# Fitting a nanobody to a DUF4157 domain

A strand edge needs backbone hydrogen bonds, exposed nonpolar side chains need cover, and charged groups need partners to replace the water they lose. This site on a bacterial DUF4157 domain-containing protein presents all three to a nanobody. The structures and binding effects described here are all computed, and none has been measured.

Target: MKIIYNRLIPVGKRYYAINLFGVLFAKGPCNRTIITHEKIHTAQMKELGYLFFYLAYVVEWLIRVIQYRGLHKGYLNISFEKEAYCNQSDSGYPGRRRHYSFVSYY

Starting nanobody: QVQLVESGGGLVQPGGSLRLSCAASGFSISGYNLTWVRQAPGKGPEWIAVIDIGGYTDRTDSTKGRFTISRDNAKNTLYLQMTSLKPEDTALYYCAKETTFGGFEEYRGPGTQVTVSS

Co-folded model of the target and the binder:
């Protein structure tokens, strides 16, 4: 995964890093858990097409927020995020990941 | 209101030990990845250790074997056990909670100063 270190992107005091179309822009060093998490998202992006991934993500997030009545609870229950959180401790997972594995996390 | 408050810093001699605490309020620490970060004067921030939602831990190579991250979900508190302290470990230490969506957000406490000097 390509990581670009800079002081500008992402914009905002609380935003430390952002995965834009499979490239991680970071204001400082990222721990290995973050890197693995974002590699999983990059694989999901490649499978759905990058723009469609972002659209599907937001639509599912809105559904889960309504379902679980909480912004963070909704976030944690997005299929893409469930896969990422379940596997982020295994740095080898992105290399072994089966295509469309997020479907198992509905 | 979300709040993180670090404590346990201070002045220690080389080779000494400290245990840093990070008390969380306004959210449950069990729902987040949690990290310790330090920043020495004139240097950029350095992540030290992370504990994920599932309880798995990782540490940066420079502190491996010396620093241990842990948490107590019942007390809603994150810990950093530091041993074999060196002058190079002198920094402001703060805890952070981490979330991501296509990006990474970090909410930080104000930090606690650790100074290692004879």
């Amino acid at each position: 995964m390509k990581i670009i270190y800079n002081r500008l992107i992402p914009v905002g005091k609380r935003y430390y890093a952002i995965n834009l179309f499979g490239v991680l822009f970071a204001k400082g060093p990222c721990n290995r858990t973050i890197i693995t998490h974002e590699k999983i998202h990059t694989a999901q992006m490649k499978e759905l097409g990058y723009l469609f991934f972002y659209l599907a993500y937001v639509v599912e997030w809105l559904i889960r927020v309504i379902q679980y009545r909480g912004l963070h609870k909704g976030y944690l229950n997005i299929s893409f995020e469930k896969e990422a959180y379940c596997n982020q401790s295994d740095s080898g997972y992105p290399g072994r990941r089966r295509h469309y594995s997020f479907v198992s996390y509905y | 209101q979300v709040q993180l408050v670090e404590s346990g810093g201070g002045l220690v001699q080389p080779g000494g030990s400290l245990r840093l605490s990070c008390a969380a309020s306004g959210f449950s620490i069990s729902g987040y990845n949690l990290t310790w970060v330090r920043q020495a004067p004139g240097k950029g921030p350095e992540w030290i250790a992370v504990i994920d939602i599932g309880g798995y831990t990782d540490r940066t190579d420079s502190t491996k074997g010396r620093f241990t991250i842990s948490r107590d979900n019942a007390k809603n508190t994150l810990y950093l056990q530091m041993t074999s302290l060196k002058p190079e470990d002198t920094a402001l230490y703060y805890c952070a909670k981490e979330t991501t969506f296509g990006g990474f957000e970090e909410y930080r406490g104000p930090g606690t100063q650790v100074t290692v000097s004879s």

Numbering is sequential along each chain, with no antibody scheme, and residues belong to the binder unless marked as the target's. Each variant is compared with its parent, the best design so far.

## CDR1 and the neighboring loops

What happens with G31D and N33A in CDR1 and G102P in CDR3?

Prediction: A large loss. In the parent, the G31 backbone hydrogen-bonds to target H72, N33 to target Q88, and the G102 backbone to that of target N19. The variant cannot be placed reliably, but alanine lacks a polar side chain and proline a backbone NH, so two bonds may be at risk.

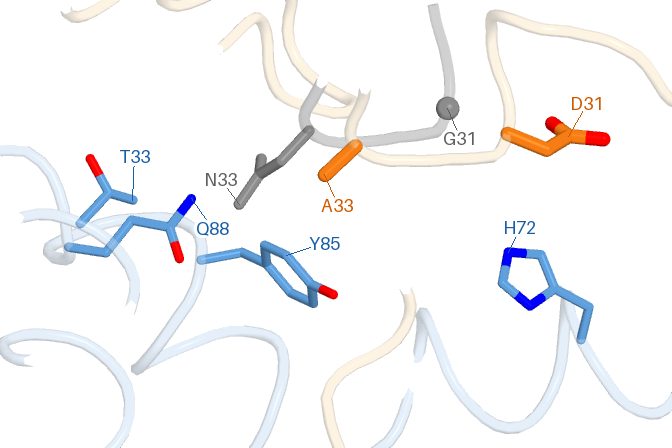
G31D and N33A near target H72 and Q88, with old side chains gray, new ones orange and target residues blue. In every panel, a dashed line is a polar contact in that particular model; the description keeps to bonds found in a majority of the models.

How does N33A fare alongside T100P and G103I in CDR3?

Prediction: The loss is large, and the new contacts are uncertain. T100 bonds to target Y75 through both backbone and side chain, while G103 grazes target A17 and I18. Proline and isoleucine both restrict the backbone, which may distort the loop.

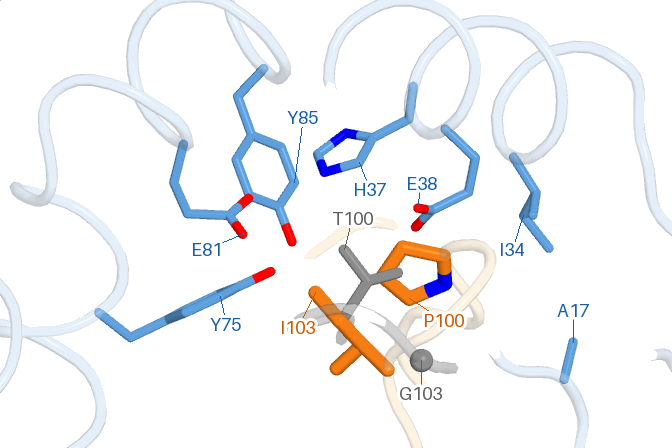
T100P and G103I laid onto the parent's pose, near target A17 and Y75.

What follows from N33H, V50P in CDR2, and G102R?

Prediction: A large loss, with no dependable model of the complex. Besides altering the partners of target Q88 and N19, the variant replaces the valine resting against target N31. Proline could disturb the binder strand there, though its effect is not isolated.

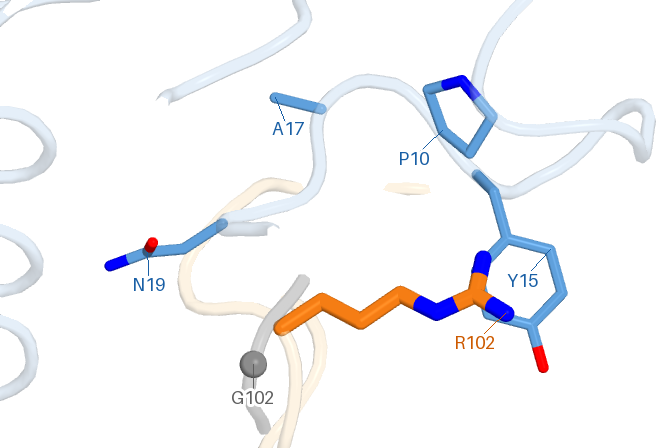
G102R laid onto the parent's pose, near target A17 and N19.

## CDR3 between strand and helices

What if two CDR3 side chains are trimmed by T100S and E106D?

Prediction: A loss. T100 bonds to target Y75, and E106 pairs its backbone with target R14 while lying against target Y16. Both replacements keep their functional groups, and with the variant's placement unsettled, the contacts do not explain the result.

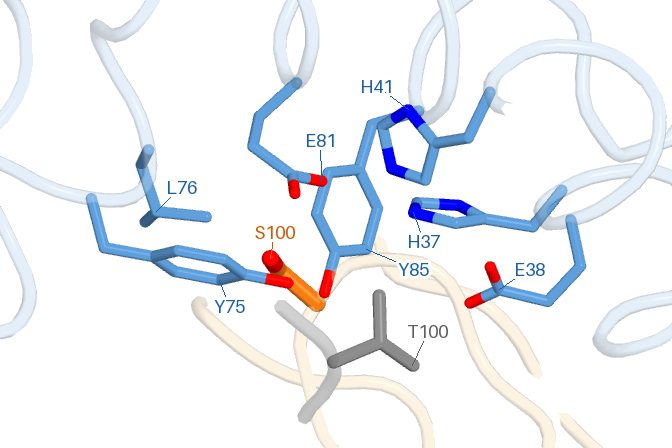
T100S laid onto the parent's pose, near target Y75 and Y85.

How do N33G and the CDR3 substitution F101P compare with the parent?

Prediction: Together they bring a loss. They remove the amide that bonds to target Q88 and the ring that meets target Y57. No reliable arrangement emerges, and altered loop flexibility may also contribute.

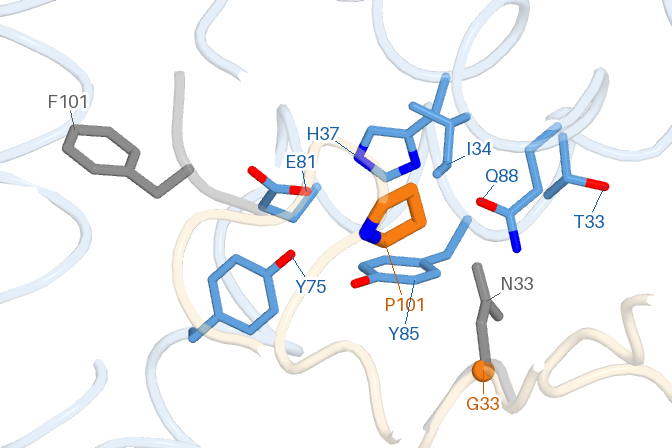
F101P and N33G laid onto the parent's pose, near target Y75 and Q88.

What does N33L do with G103S and F104K in CDR3?

Prediction: This is a loss too. F104 pairs its backbone with target Y16 and A17 and covers both, along with target I34. The new geometry is uncertain, but lysine probably suits this nonpolar patch poorly, and leucine cannot supply the bond to target Q88.

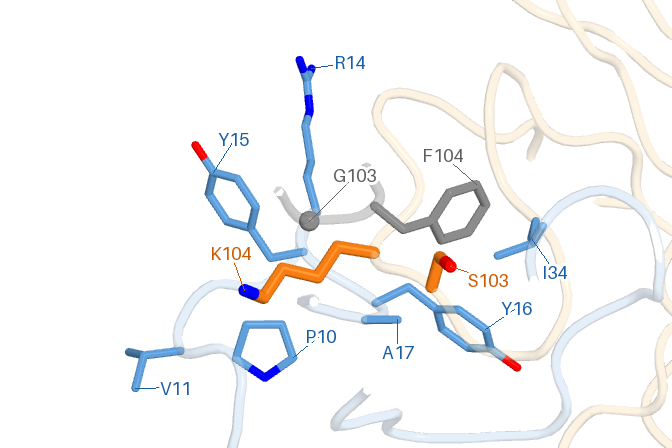
F104K and G103S laid onto the parent's pose, near target Y16, A17 and I34.

What comes of changing all three CDRs with N33T, V50N and T99M?

Prediction: A large loss results, without a trustworthy placement. In the parent, N33 and V50 meet target Q88 and N31, while T99 only skims target H72, Y75 and Y85. Light contact need not mean there is room for methionine, but any of the three could be responsible.

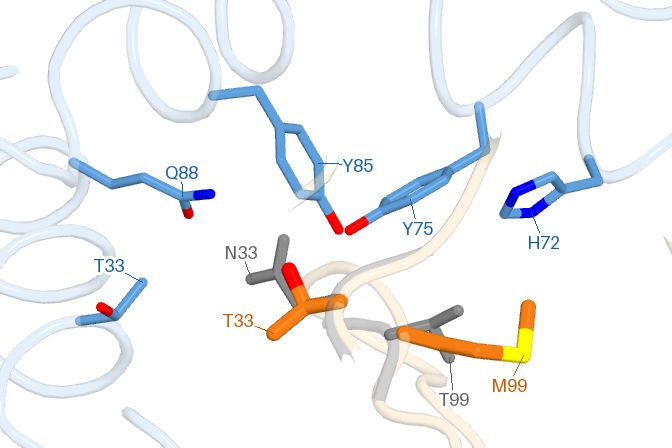
T99M and N33T laid onto the parent's pose, near target H72, Y85 and Q88.

What is the effect of the adjacent substitutions T100G and F101Y?

Prediction: A gain, and both carry forward. G100 gives up threonine's bonds to target Y75, while the ring at 101 moves from target Y57 to lie against target H72 and hydrogen-bond with it. Glycine's flexibility may help tyrosine reach this partner, but neither is tested alone.

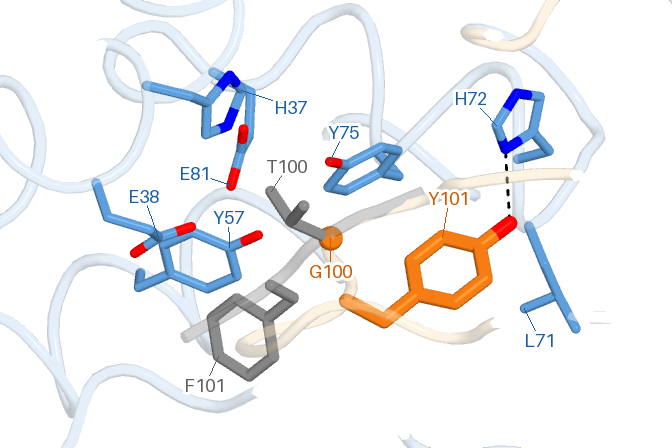
F101Y and T100G near target Y57, H72 and Y75.

## CDR2 and CDR3 across the site

How does the new parent respond to D58R in CDR2 and F104R?

Prediction: With a large loss. D58 forms a salt bridge with target R32, so arginine there would face a like charge. F104 now lies against target A17, I34, H37 and E38, and losing its nonpolar cover may add to the cost. The variant's own contacts are unresolved.

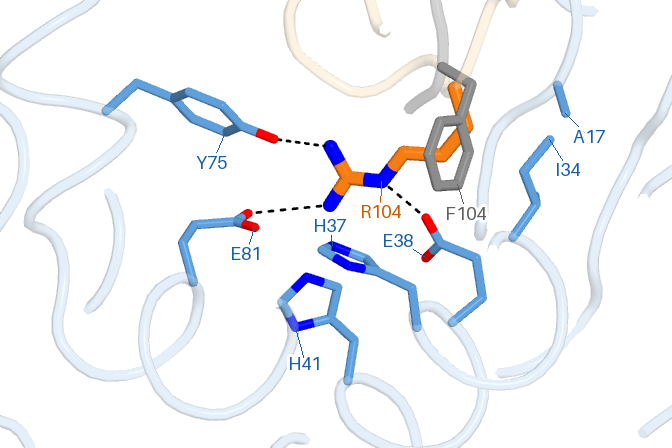
F104R near target A17, I34, H37 and E38.

What about I53W in CDR2 with Y101D?

Prediction: The pair gives a large loss and no credible arrangement. I53 rests on target Y85, where tryptophan may be too bulky. Aspartate has neither the ring nor the reach that Y101 brings to target H72.

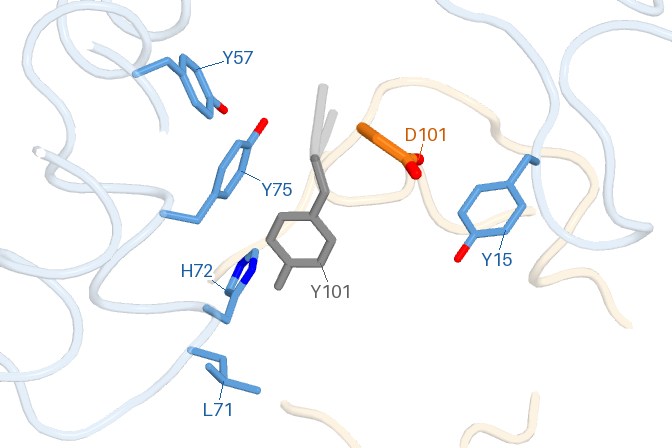
Y101D laid onto the parent's pose, near target H72 and Y75.

What if two acids become leucines, through D52L in CDR2 and E105L in CDR3?

Prediction: A large loss. D52 only brushes target Q88 and S89, as E105 now does target R14, Y15 and Y16. These sparse contacts do not account for the result, and the variant has no reliable geometry to inspect.

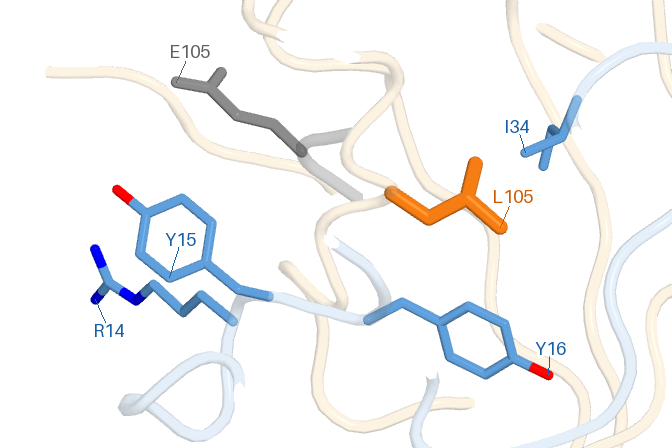
E105L near target R14, Y15, Y16 and I34.

How does E105L fare with Y32E in CDR1 and D58E?

Prediction: Again the loss is large, with the binding mode uncertain. Y32E removes a ring from target H72. D58E keeps its charge, though the extra length could misalign the salt bridge to target R32.

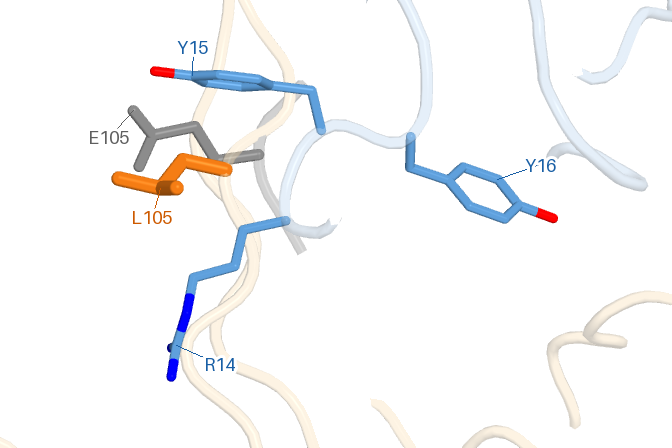
E105L near target R14, Y15 and Y16.

What results from Y32N, Y56R in CDR2, and E98Y in CDR3?

Prediction: A gain, making this variant the parent. R56 keeps tyrosine's contact with target S89 and adds hydrogen bonds to the backbone of target Y85 and C86. Arginine plausibly suits the free carbonyls at this helix end. Y98 trades a bond to target N31 for contact with target Y16, while still meeting target I34. N32 retains little contact with target H72, and D52 gains a bond to target S89. The credit cannot be divided among the three.

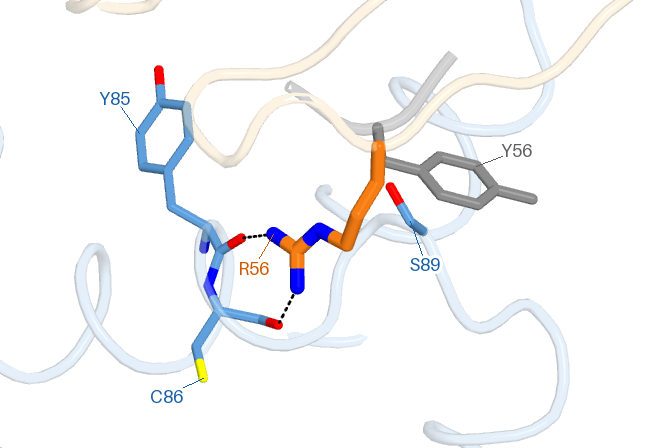
Y56R near target Y85, C86 and S89.

Where do V50T, R56S and Y101L leave the design?

Prediction: At a large loss. S56 drops the bonds to target Y85 and C86, probably for lack of reach. L101 leaves target L71, H72 and Y75 for target W61, losing tyrosine's hydrogen bond. T50 contacts target N31 but no longer target T33, and the salt bridge from D61 to target R32 disappears.

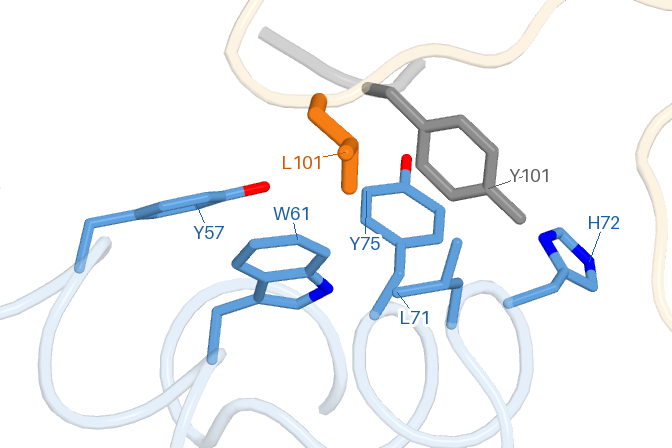
Y101L near target W61, L71, H72 and Y75.

## The strand edge and its surroundings

What happens when N32Y accompanies F104L?

Prediction: The result is a gain, and both are kept. Y32 again lies against target H72. L104 preserves the backbone pairing with target Y16 and A17 and the cover over target A17 and I34, but no longer presses against target E38. Leucine appears sufficient here, although the benefit could come from Y32.

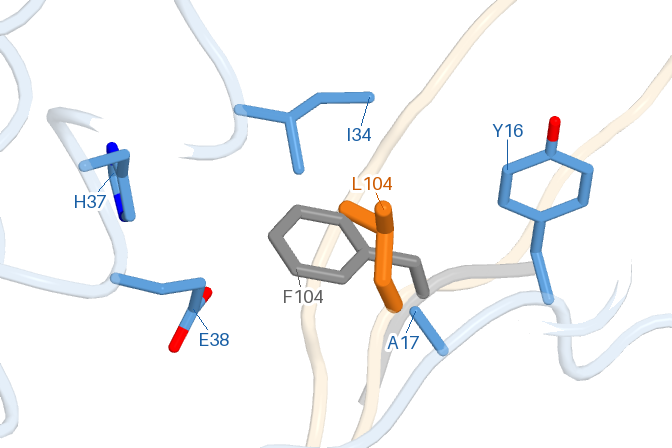
F104L near target Y16, A17, I34 and E38.

How do I53Y, D58Y and L104V perform together?

Prediction: They produce a large loss, and the complex is poorly defined. D58Y removes a charge paired with target R32, and I53Y adds bulk beside target Y85. Valine may be too short to span target A17 and I34.

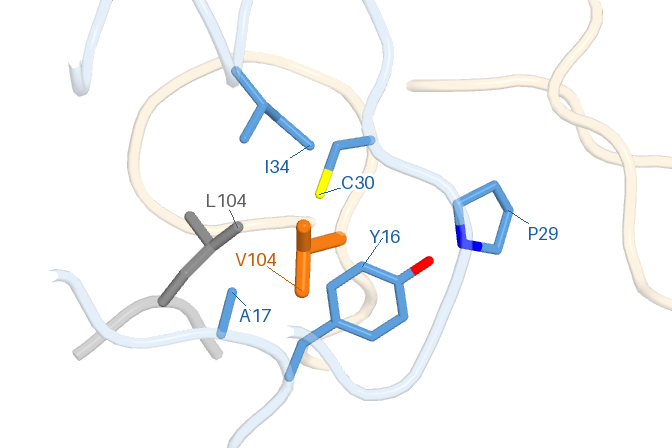
L104V laid onto the parent's pose, near target Y16, A17 and I34.

What does N33G do in combination with L104E?

Prediction: A large loss follows, with no convincing placement. Glycine cannot reproduce asparagine's bond to target Q88, and burying glutamate against target A17 and I34 would probably be costly.

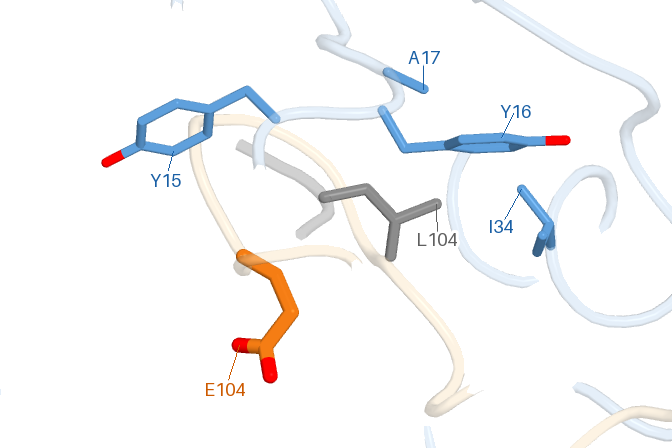
L104E laid onto the parent's pose, near target A17 and I34.

And if L104E is paired with N33D?

Prediction: The loss is still large. D33 loses target Q88 and finds no consistent partner. E104 gives up both strand pairing and nonpolar contact, merely grazing target R14 and Y15. This fits the idea that the patch disfavors charge.

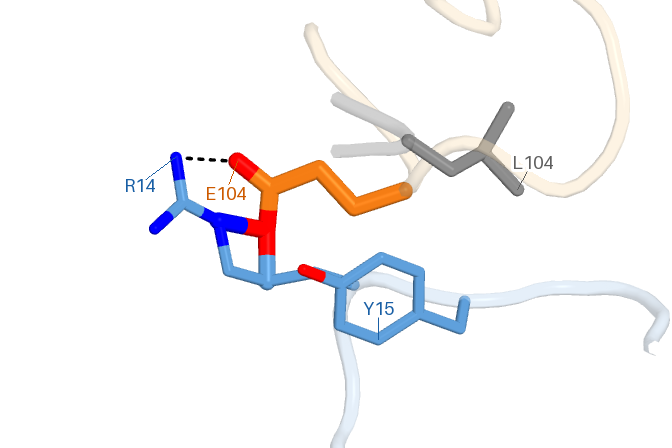
L104E near target R14 and Y15, with the parent laid onto the variant's pose.

What is the outcome of N33V, Y101I and L104R?

Prediction: A loss. V33 cannot hydrogen-bond to target Q88 as asparagine does, and I101 shifts from target H72 and Y75 to target Y57 and W61. R104 keeps the backbone bond to target Y16 but loses that to target A17, and lies along target A17 and I18, away from target I34. A new bond from R56 to target S89 apparently does not compensate.

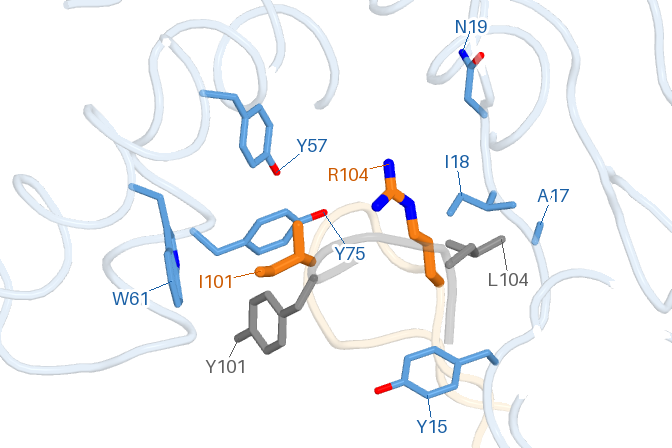
L104R and Y101I near target A17, I18, Y57 and W61.

## The whole interface

The best design carries Y56R, E98Y, T100G, F101Y and F104L, with position 32 back at tyrosine. It shows a large predicted gain over the start, and its interface is modelled with confidence.

Final nanobody: QVQLVESGGGLVQPGGSLRLSCAASGFSISGYNLTWVRQAPGKGPEWIAVIDIGGRTDRTDSTKGRFTISRDNAKNTLYLQMTSLKPEDTALYYCAKYTGYGGLEEYRGPGTQVTVSS

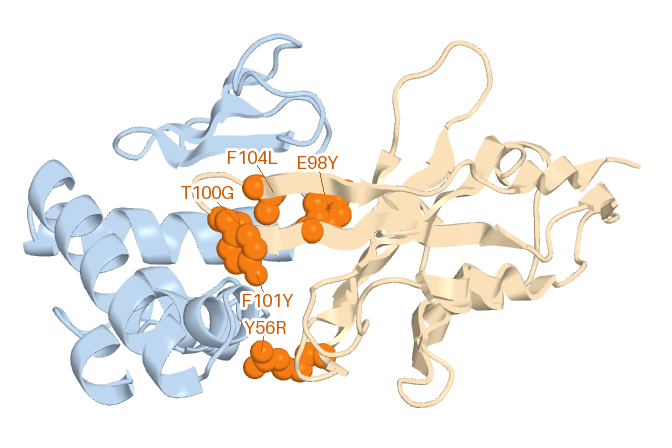
The final complex, with the target pale blue, the binder pale orange and side chains that differ from the start as orange spheres.

The predictions favor a CDR3 whose backbone pairs with target R14, Y16 and A17 through positions 104 and 106, with a nonpolar side chain such as L104 covering target A17 and I34. They also favor Y98 against target Y16, and G100 followed by Y101, whose ring and hydroxyl engage target H72, a residue Y32 also meets.

Elsewhere, the preferred design has an amide at 33 for target Q88, arginine at 56 for the backbone of target Y85 and C86, and aspartates at 58 and 61 for target R32. Modest nonpolar side chains at 50 and 53 cover target N31 and Y85.

The predictions disfavor variants with charge at 104, replacements of N33 or D58, a nonaromatic residue at 101, or new prolines in the CDRs. Because every variant combines substitutions, each single-position preference remains an inference.